Side-chain substitutions in a nanobody directed at a PadR N-terminal domain

The surface covered by the binder was mainly one face of a helix near the C-terminus of the target, a PadR N-terminal domain-containing transcription regulator, together with a tyrosine in an adjacent loop. The binder was a 119-residue nanobody (VHH). None of the designs was made or assayed, and all structures and binding outcomes are computed predictions.

Target sequence: MNIQFKKGVLELLVLSLLIEKDMYGYELVEKISAHIDISEGTIYPLLRRLKNDGYVDTYLQESQTGPPRKYYKLTDTGRASQNSQIKEWTDFTSSVNTILKI

Starting design: QVQLQESGGGLVQAGGSLRLSCAASGITSEYYSNAWYRQTPGKQRERIAIIYSDGITDYVDSVKGRFTISRDDAKNTMYLQMNSLIPEDTAVYYCNLIAVKSGKAKHFWGRGTQVTVSS

Predicted starting complex, target first:
Amino acid sequence: MNIQFKKGVLELLVLSLLIEKDMYGYELVEKISAHIDISEGTIYPLLRRLKNDGYVDTYLQESQTGPPRKYYKLTDTGRASQNSQIKEWTDFTSSVNTILKI
Amino acid sequence: QVQLQESGGGLVQAGGSLRLSCAASGITSEYYSNAWYRQTPGKQRERIAIIYSDGITDYVDSVKGRFTISRDDAKNTMYLQMNSLIPEDTAVYYCNLIAVKSGKAKHFWGRGTQVTVSS
């Protein structure tokens, strides 16, 4: 897939998954990579940027079988961004699909 | 630029009600969220209520059931209905707007309005 398509949608996908529940980094990689070819090397820099921009917060949670996991939690700012981005995406894809006759 | 103007603050007795209004101008984003914050001297601003562009709301526990956020998109005005007020609600209340443009969220703030709840 074109890298610019991936960049344009990956933020929306991460923010949207975090609406459902808090997730650790590899959990996000697993959920997205089930549908879109992406790597840890793509997702973790995105997560760092989202934290630095105030869209997510992090916390550590104890794991039963290994080291503590870093969980990502959507902030108010991140939720507001997702809400706007999903509407823009829906309008964009509807227009694209109309032109493509699909 | 987005400009926000609060009104409706003032002095009220405990158990009373107030409605804060926040008039917005200069909004260029089609989608935006609104929030109310409050601040007492020596403390950080606290977000107490938010309404997202899809209408979903969230409140801090200390105001749940007493405060209601709403907005009227036709008037570009957001409201905070405050019922069953207690002296601990005394603060400066700030209107906040979160606009997202080109994937970037930007916060805009009003100047604040004083609410004083007397016992």
């Amino acid at each position: 897939m074109n890298i610019q398509f991936k960049k344009g949608v990956l933020e929306l996908l991460v923010l949207s998954l975090l609406i459902e529940k808090d997730m650790y980094g590899y959990e996000l990689v697993e959920k997205i990579s089930a549908h879109i070819d992406i790597s840890e090397g793509t997702i973790y820099p995105l997560l760092r940027r989202l934290k630095n921009d105030g869209y997510v917060d992090t916390y550590l949670q104890e794991s039963q079988t290994g080291p503590p996991r870093k969980y990502y939690k959507l902030t108010d700012t991140g939720r507001a961004s997702q809400n706007s981005q999903i509407k823009e995406w829906t309008d964009f894809t509807s227009s694209v699909n109309t032109i493509l006759k699909i | 630029q987005v400009q926000l103007q609060e009104s409706g603050g003032g002095l009220v007795q405990a158990g009373g009600s107030l409605r804060l209004s926040c008039a917005a101008s200069g909004i260029t984003s089609e989608y935006y969220s609104n929030a109310w914050y409050r601040q007492t001297p020596g403390k950080q601003r606290e977000r107490i209520a938010i309404i997202y562009s899809d209408g979903i709301t969230d409140y801090v526990d200390s105001v749940k059931g007493r405060f209601t956020i709403s907005r009227d998109d036709a008037k570009n005005t957001m409201y905070l209905q405050m019922n069953s007020l207690i002296p601990e609600d005394t603060a400066v209340y700030y209107c906040n707007l979160i606009a997202v443009k080109s994937g970037k969220a930007k916060h805009f703030w009003g100047r604040g309005t004083q609410v004083t709840v007397s016992s």

Residues are numbered sequentially along each chain, without an antibody numbering scheme. In the starting model, the binder's framework R47 formed a salt bridge with target D76, and CDR2 lay along target D76, R79, A80, N83 and K87. In CDR1, Y31 rested against target S84, K87 and E88 and hydrogen-bonded to D91, while E30 sat near that like-charged aspartate. CDR3 covered target T77, A80, S81 and S84 and reached the loop residue Y55. All substitutions below were in the binder, and each step was made on, and compared with, the running best, initially the starting design.

Step 1. For the S33P/V100I/G103S variant, binding was expected to be much weaker than that of the starting design. S33 in CDR1 had only grazed target A80, whereas in CDR3, V100 had packed against target S81 and S84 and the G103 backbone had hydrogen-bonded to target Y55. The variant could not be placed reliably on the target, so the loss could not be traced to any one substitution. None was kept.

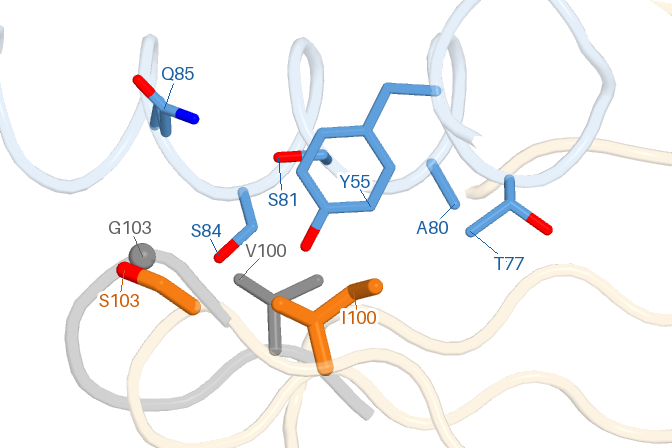
V100I and G103S near target Y55, S81 and S84, with old side chains in gray, new ones in orange and target residues in blue. The close-ups each come from a single predicted structure, whose polar contacts are dashed; the text follows the consensus of the predictions, so the two can differ.

Step 2. With K104P, the binder ended up with far worse predicted binding. K104 in CDR3 had made only marginal contact with target Y55, but both its neighbors bonded to that tyrosine through their backbones. No dependable complex emerged. Proline restricts the backbone and lacks an amide hydrogen, so it may have distorted this stretch. Lysine was retained.

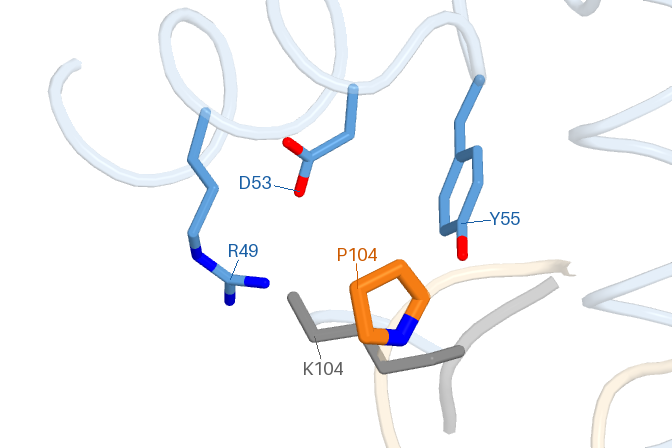
K104P, overlaid on the earlier design's pose, with target R49, D53 and Y55.

Step 3. The prediction was that I50K/Y52V/V100S weakened binding greatly. In CDR2, I50 had packed against target D76, and Y52 had hydrogen-bonded to D76 while lying against R79 and A80. The variant's position on the target was uncertain. Together the substitutions stripped much nonpolar surface from CDR2 and CDR3, which plausibly outweighed any attraction between the new lysine and D76. The set was discarded.

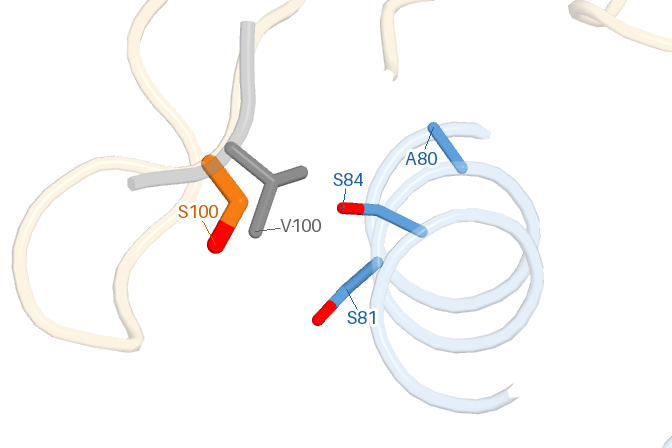
V100S, overlaid on the earlier design's pose, with target A80, S81 and S84.

Step 4. Predicted binding to the target after I56M was essentially unchanged. This CDR2 residue brushed target R79 both as isoleucine and as methionine, so the longer, more flexible side chain apparently found nothing further to hold. The starting design remained the running best.

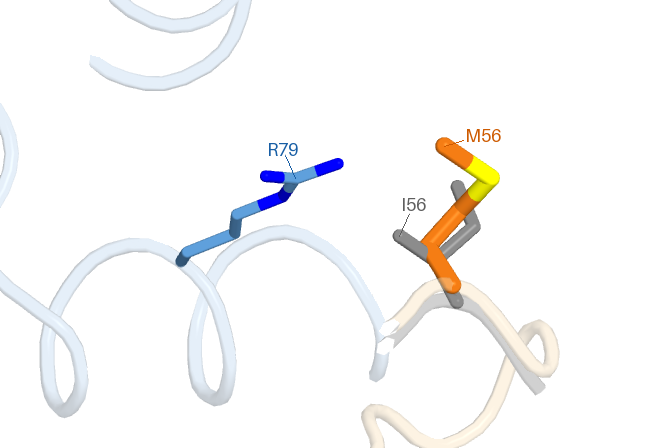
I56M beside target R79.

Step 5. The V100L variant was modelled as engaging the target less strongly than the running best did. Valine had sat against target S81 and S84, and with leucine the binding geometry became uncertain. Small side chains leave the helix backbone close to the surface here, and a compact, β-branched residue probably suited that shape better than a longer one. Valine was kept.

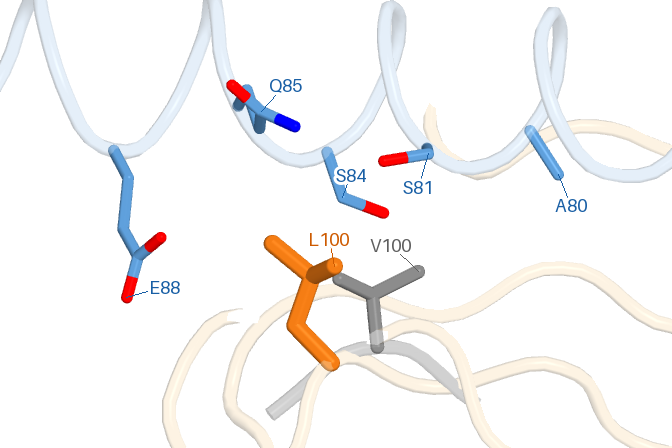
V100L with target A80, S81, S84, Q85 and E88.

Step 6. For V100H/G103L/H107E, the expectation was weaker binding than the running best's. All three positions lay in CDR3 and had contacted the target: V100 at S81 and S84, G103 at Y55, and H107 through a hydrogen bond to T77. No trustworthy arrangement was obtained. Losing V100 could have been enough, given step 5, but the individual effects were not separable, and the variant was dropped.

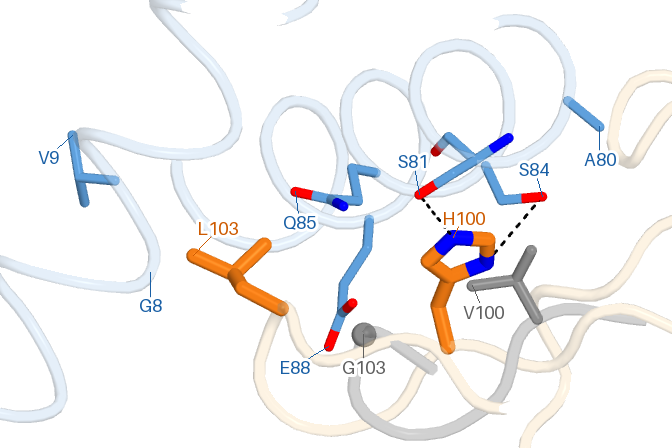
V100H and G103L with target G8, V9, S81, S84 and Q85.

Step 7. As for A105W, the binder came out binding far worse in the computation. A105 in CDR3 had both packed against target Y55 and hydrogen-bonded to it through the backbone. The tryptophan variant had no well-defined placement. A backbone bond requires close approach, which a methyl group permits and a bulky indole probably obstructed. Alanine stayed.

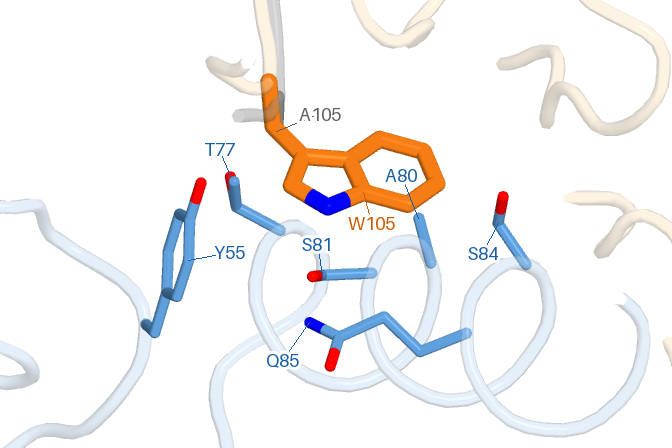
A105W, overlaid on the earlier design's pose, with target Y55, T77, A80 and S81.

Step 8. The modelling indicated that Y52F strengthened binding. Removing the hydroxyl from this CDR2 residue eliminated its hydrogen bond to target D76. The ring still lay against target R79, although its packing on A80 was lost, as was that of binder Y31 on target E88. These losses did not explain the gain. One possibility was that the hydroxyl cost more to desolvate than its bond repaid. Y52F was carried forward.

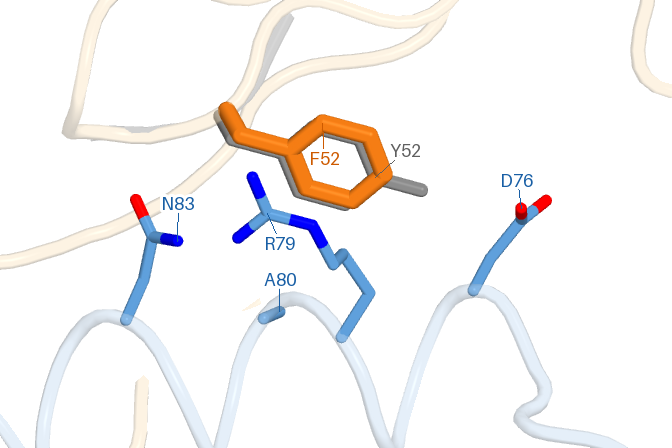
Y52F with target D76, R79, A80 and N83.

Step 9. Computed binding after Y31Q/V100Y/G103I was sharply reduced. Y31 in CDR1 had packed against target S84 and K87, V100 against S81 and S84, and G103 had bonded to Y55. The new complex could not be modelled with confidence. Removing one ring near S84 while introducing another may have spoiled the fit, although no substitution was isolated. The Y52F design remained the running best.

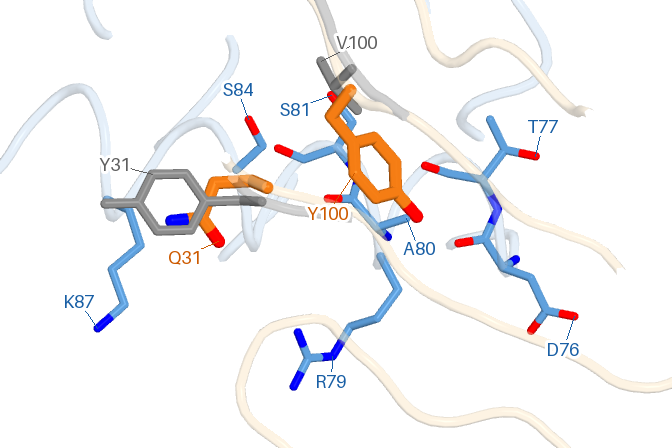
V100Y and Y31Q, overlaid on the earlier design's pose, with target A80, S81, S84 and K87.

Step 10. The D54E/G103L variant was predicted to engage the target far less strongly than the running best did. D54 in CDR2 had formed a salt bridge with target R79 and had met N83 through packing and a backbone hydrogen bond. Glutamate lost these interactions and only skimmed N83 and K87. L103 preserved the backbone bond to target Y55 and added packing on Q85, and binder S53 gained a hydrogen bond to target K87. The contacts thus pointed to the longer acid as the likelier liability, without proving it. Neither substitution was kept.

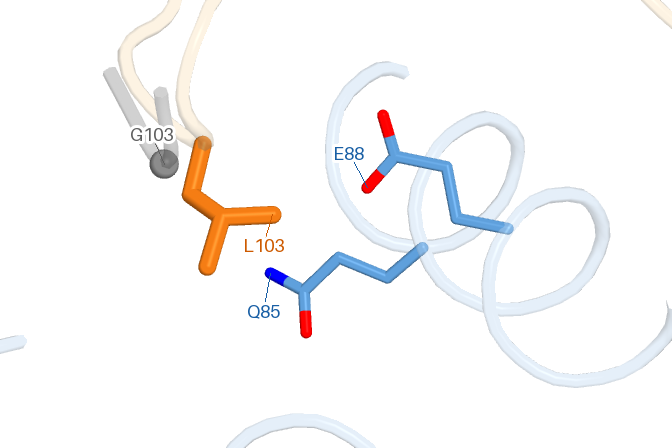
G103L with target Q85 and E88.

Step 11. For the Y31L/D54E/A105L variant, much weaker binding was expected. It replaced the ring lying on target S84 and K87, the aspartate paired with target R79, and the alanine against target Y55, and it yielded no reliable binding geometry. The result was consistent with steps 7 and 10, in which position 105 was enlarged and position 54 lengthened, but could not apportion the loss. The running best was unchanged.

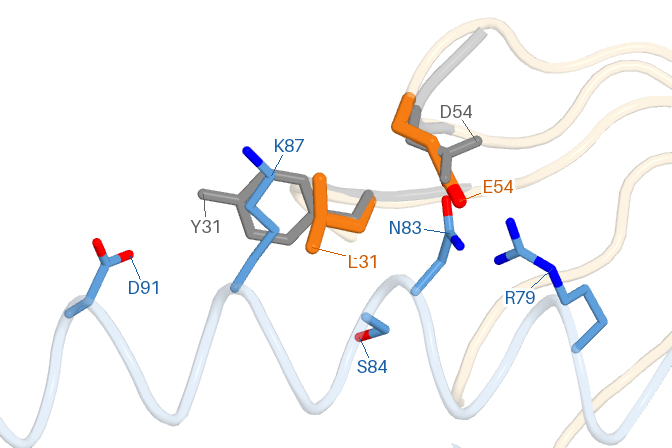
Y31L and D54E, overlaid on the earlier design's pose, with target R79, N83, S84, K87 and D91.

Step 12. With I50T, the binder ended up far worse in predicted binding. I50 had packed against target D76, the partner of binder R47, and the threonine variant could not be positioned with any certainty. Threonine keeps the β-branch but is smaller and polar, which suggested that nonpolar bulk mattered here even beside a charged target residue. Isoleucine was retained.

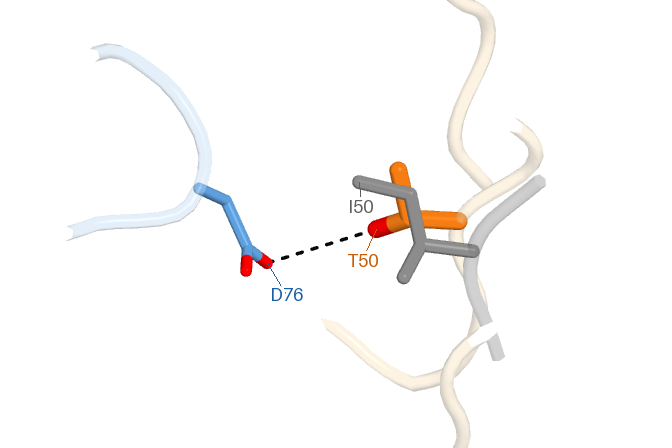
I50T beside target D76.

Step 13. The calculation suggested that S33A/I56V strengthened binding. A33 in CDR1 grazed target A80 just as serine had. V56 in CDR2 packed against target R79, which isoleucine and methionine had only brushed, and binder I98 gained packing on target D76. The slightly smaller side chains may have let the binder settle closer to the helix, though neither could be credited alone. Both joined Y52F in the running best.

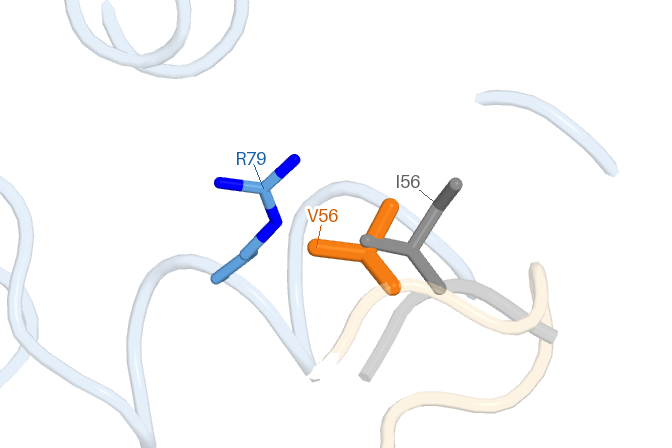
I56V beside target R79.

Step 14. Binding after D54N was, by prediction, greatly reduced. In the current running best, D54 was only in light contact with target R79 and N83. Asparagine kept just the light contact with N83, and the neighboring binder residue S53 lost its hydrogen bond to N83. Because asparagine is similar in size but neutral, the negative charge near R79 probably mattered even without a steady salt bridge. Together with the glutamate variants, this suggested a need for both charge and short reach, and aspartate stayed.

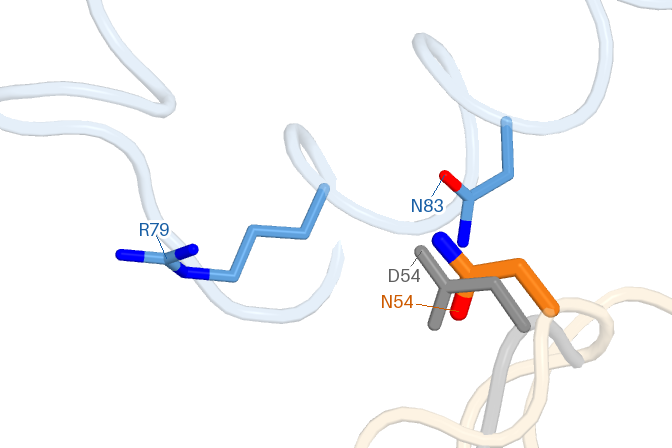
D54N with target R79 and N83.

Step 15. In the model, the F52V/K104I variant engaged the target much less strongly than the running best did. F52 was by then packing against target D76 and R79, while K104 lay at the fringe of target Y55. No credible placement was found. As in step 3, valine may have been too small to replace the ring, but both variants carried other substitutions. The pair was not adopted.

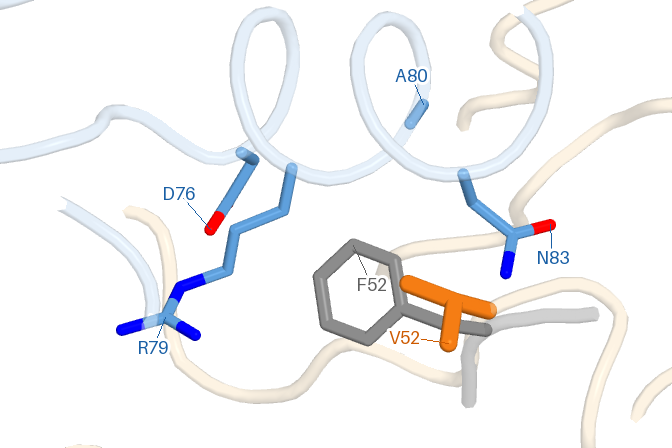
F52V with target D76, R79, A80 and N83.

Step 16. For T57I/A99T/G103R, binding was expected to be stronger than the running best's. Neither position 57 in CDR2 nor position 99 in CDR3 made persistent target contact before or after. R103 kept the backbone hydrogen bond to target Y55, packed against Q85 and added a hydrogen bond to the backbone of target G8. Arginine's long stem and hydrogen-bonding tip suited that extension of the interface and offered the most visible explanation, although indirect effects of the other two could not be excluded. All three were kept.

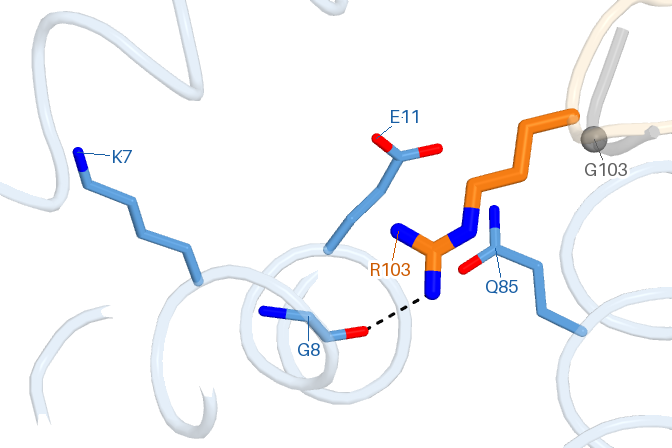
G103R with target K7, G8, E11 and Q85.

The best design overall was that of step 16, which carried S33A/Y52F/I56V/T57I/A99T/G103R. Its interface was modelled with confidence, and its predicted binding was far better than the starting design's. In this model, binder E30 formed a salt bridge with target K87, and the CDR1 packing came from Y32, against target A80, N83 and S84, rather than from Y31.

Final design: QVQLQESGGGLVQAGGSLRLSCAASGITSEYYANAWYRQTPGKQRERIAIIFSDGVIDYVDSVKGRFTISRDDAKNTMYLQMNSLIPEDTAVYYCNLITVKSRKAKHFWGRGTQVTVSS

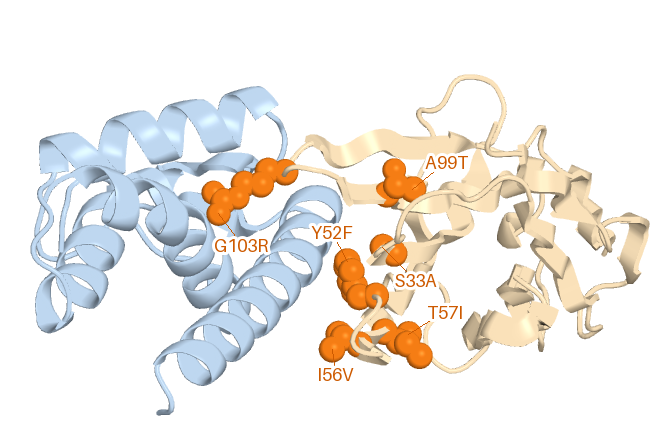
The whole final complex, with the target in pale blue, the binder in pale orange and side chains that differ from the start as orange spheres.

Overall, the predictions favored a close fit to the target helix from D76 to K87, braced by backbone hydrogen bonds to target Y55. Around target D76 and R79, they favored isoleucine at binder position 50, phenylalanine over tyrosine at 52, and a short acid at 54. Valine at 56 and alanine at 33 were favored as a pair. Over target A80, S81 and S84, compact V100 was preferred in every comparison, although only leucine was tested alone. Beside target Y55, the preference was for a small residue at 105, while position 103 accommodated an arginine reaching target G8 and Q85. Binder R47, S53, I98 and H107 also carried the interface, but their requirements were not tested individually.

The predictions argued against a small polar residue at 50, loss of charge at 54, a longer side chain at 100, proline at 104 and a bulky residue at 105. On evidence from combined substitutions only, they also disfavored removing the ring at 31 or 52 and lengthening the acid at 54.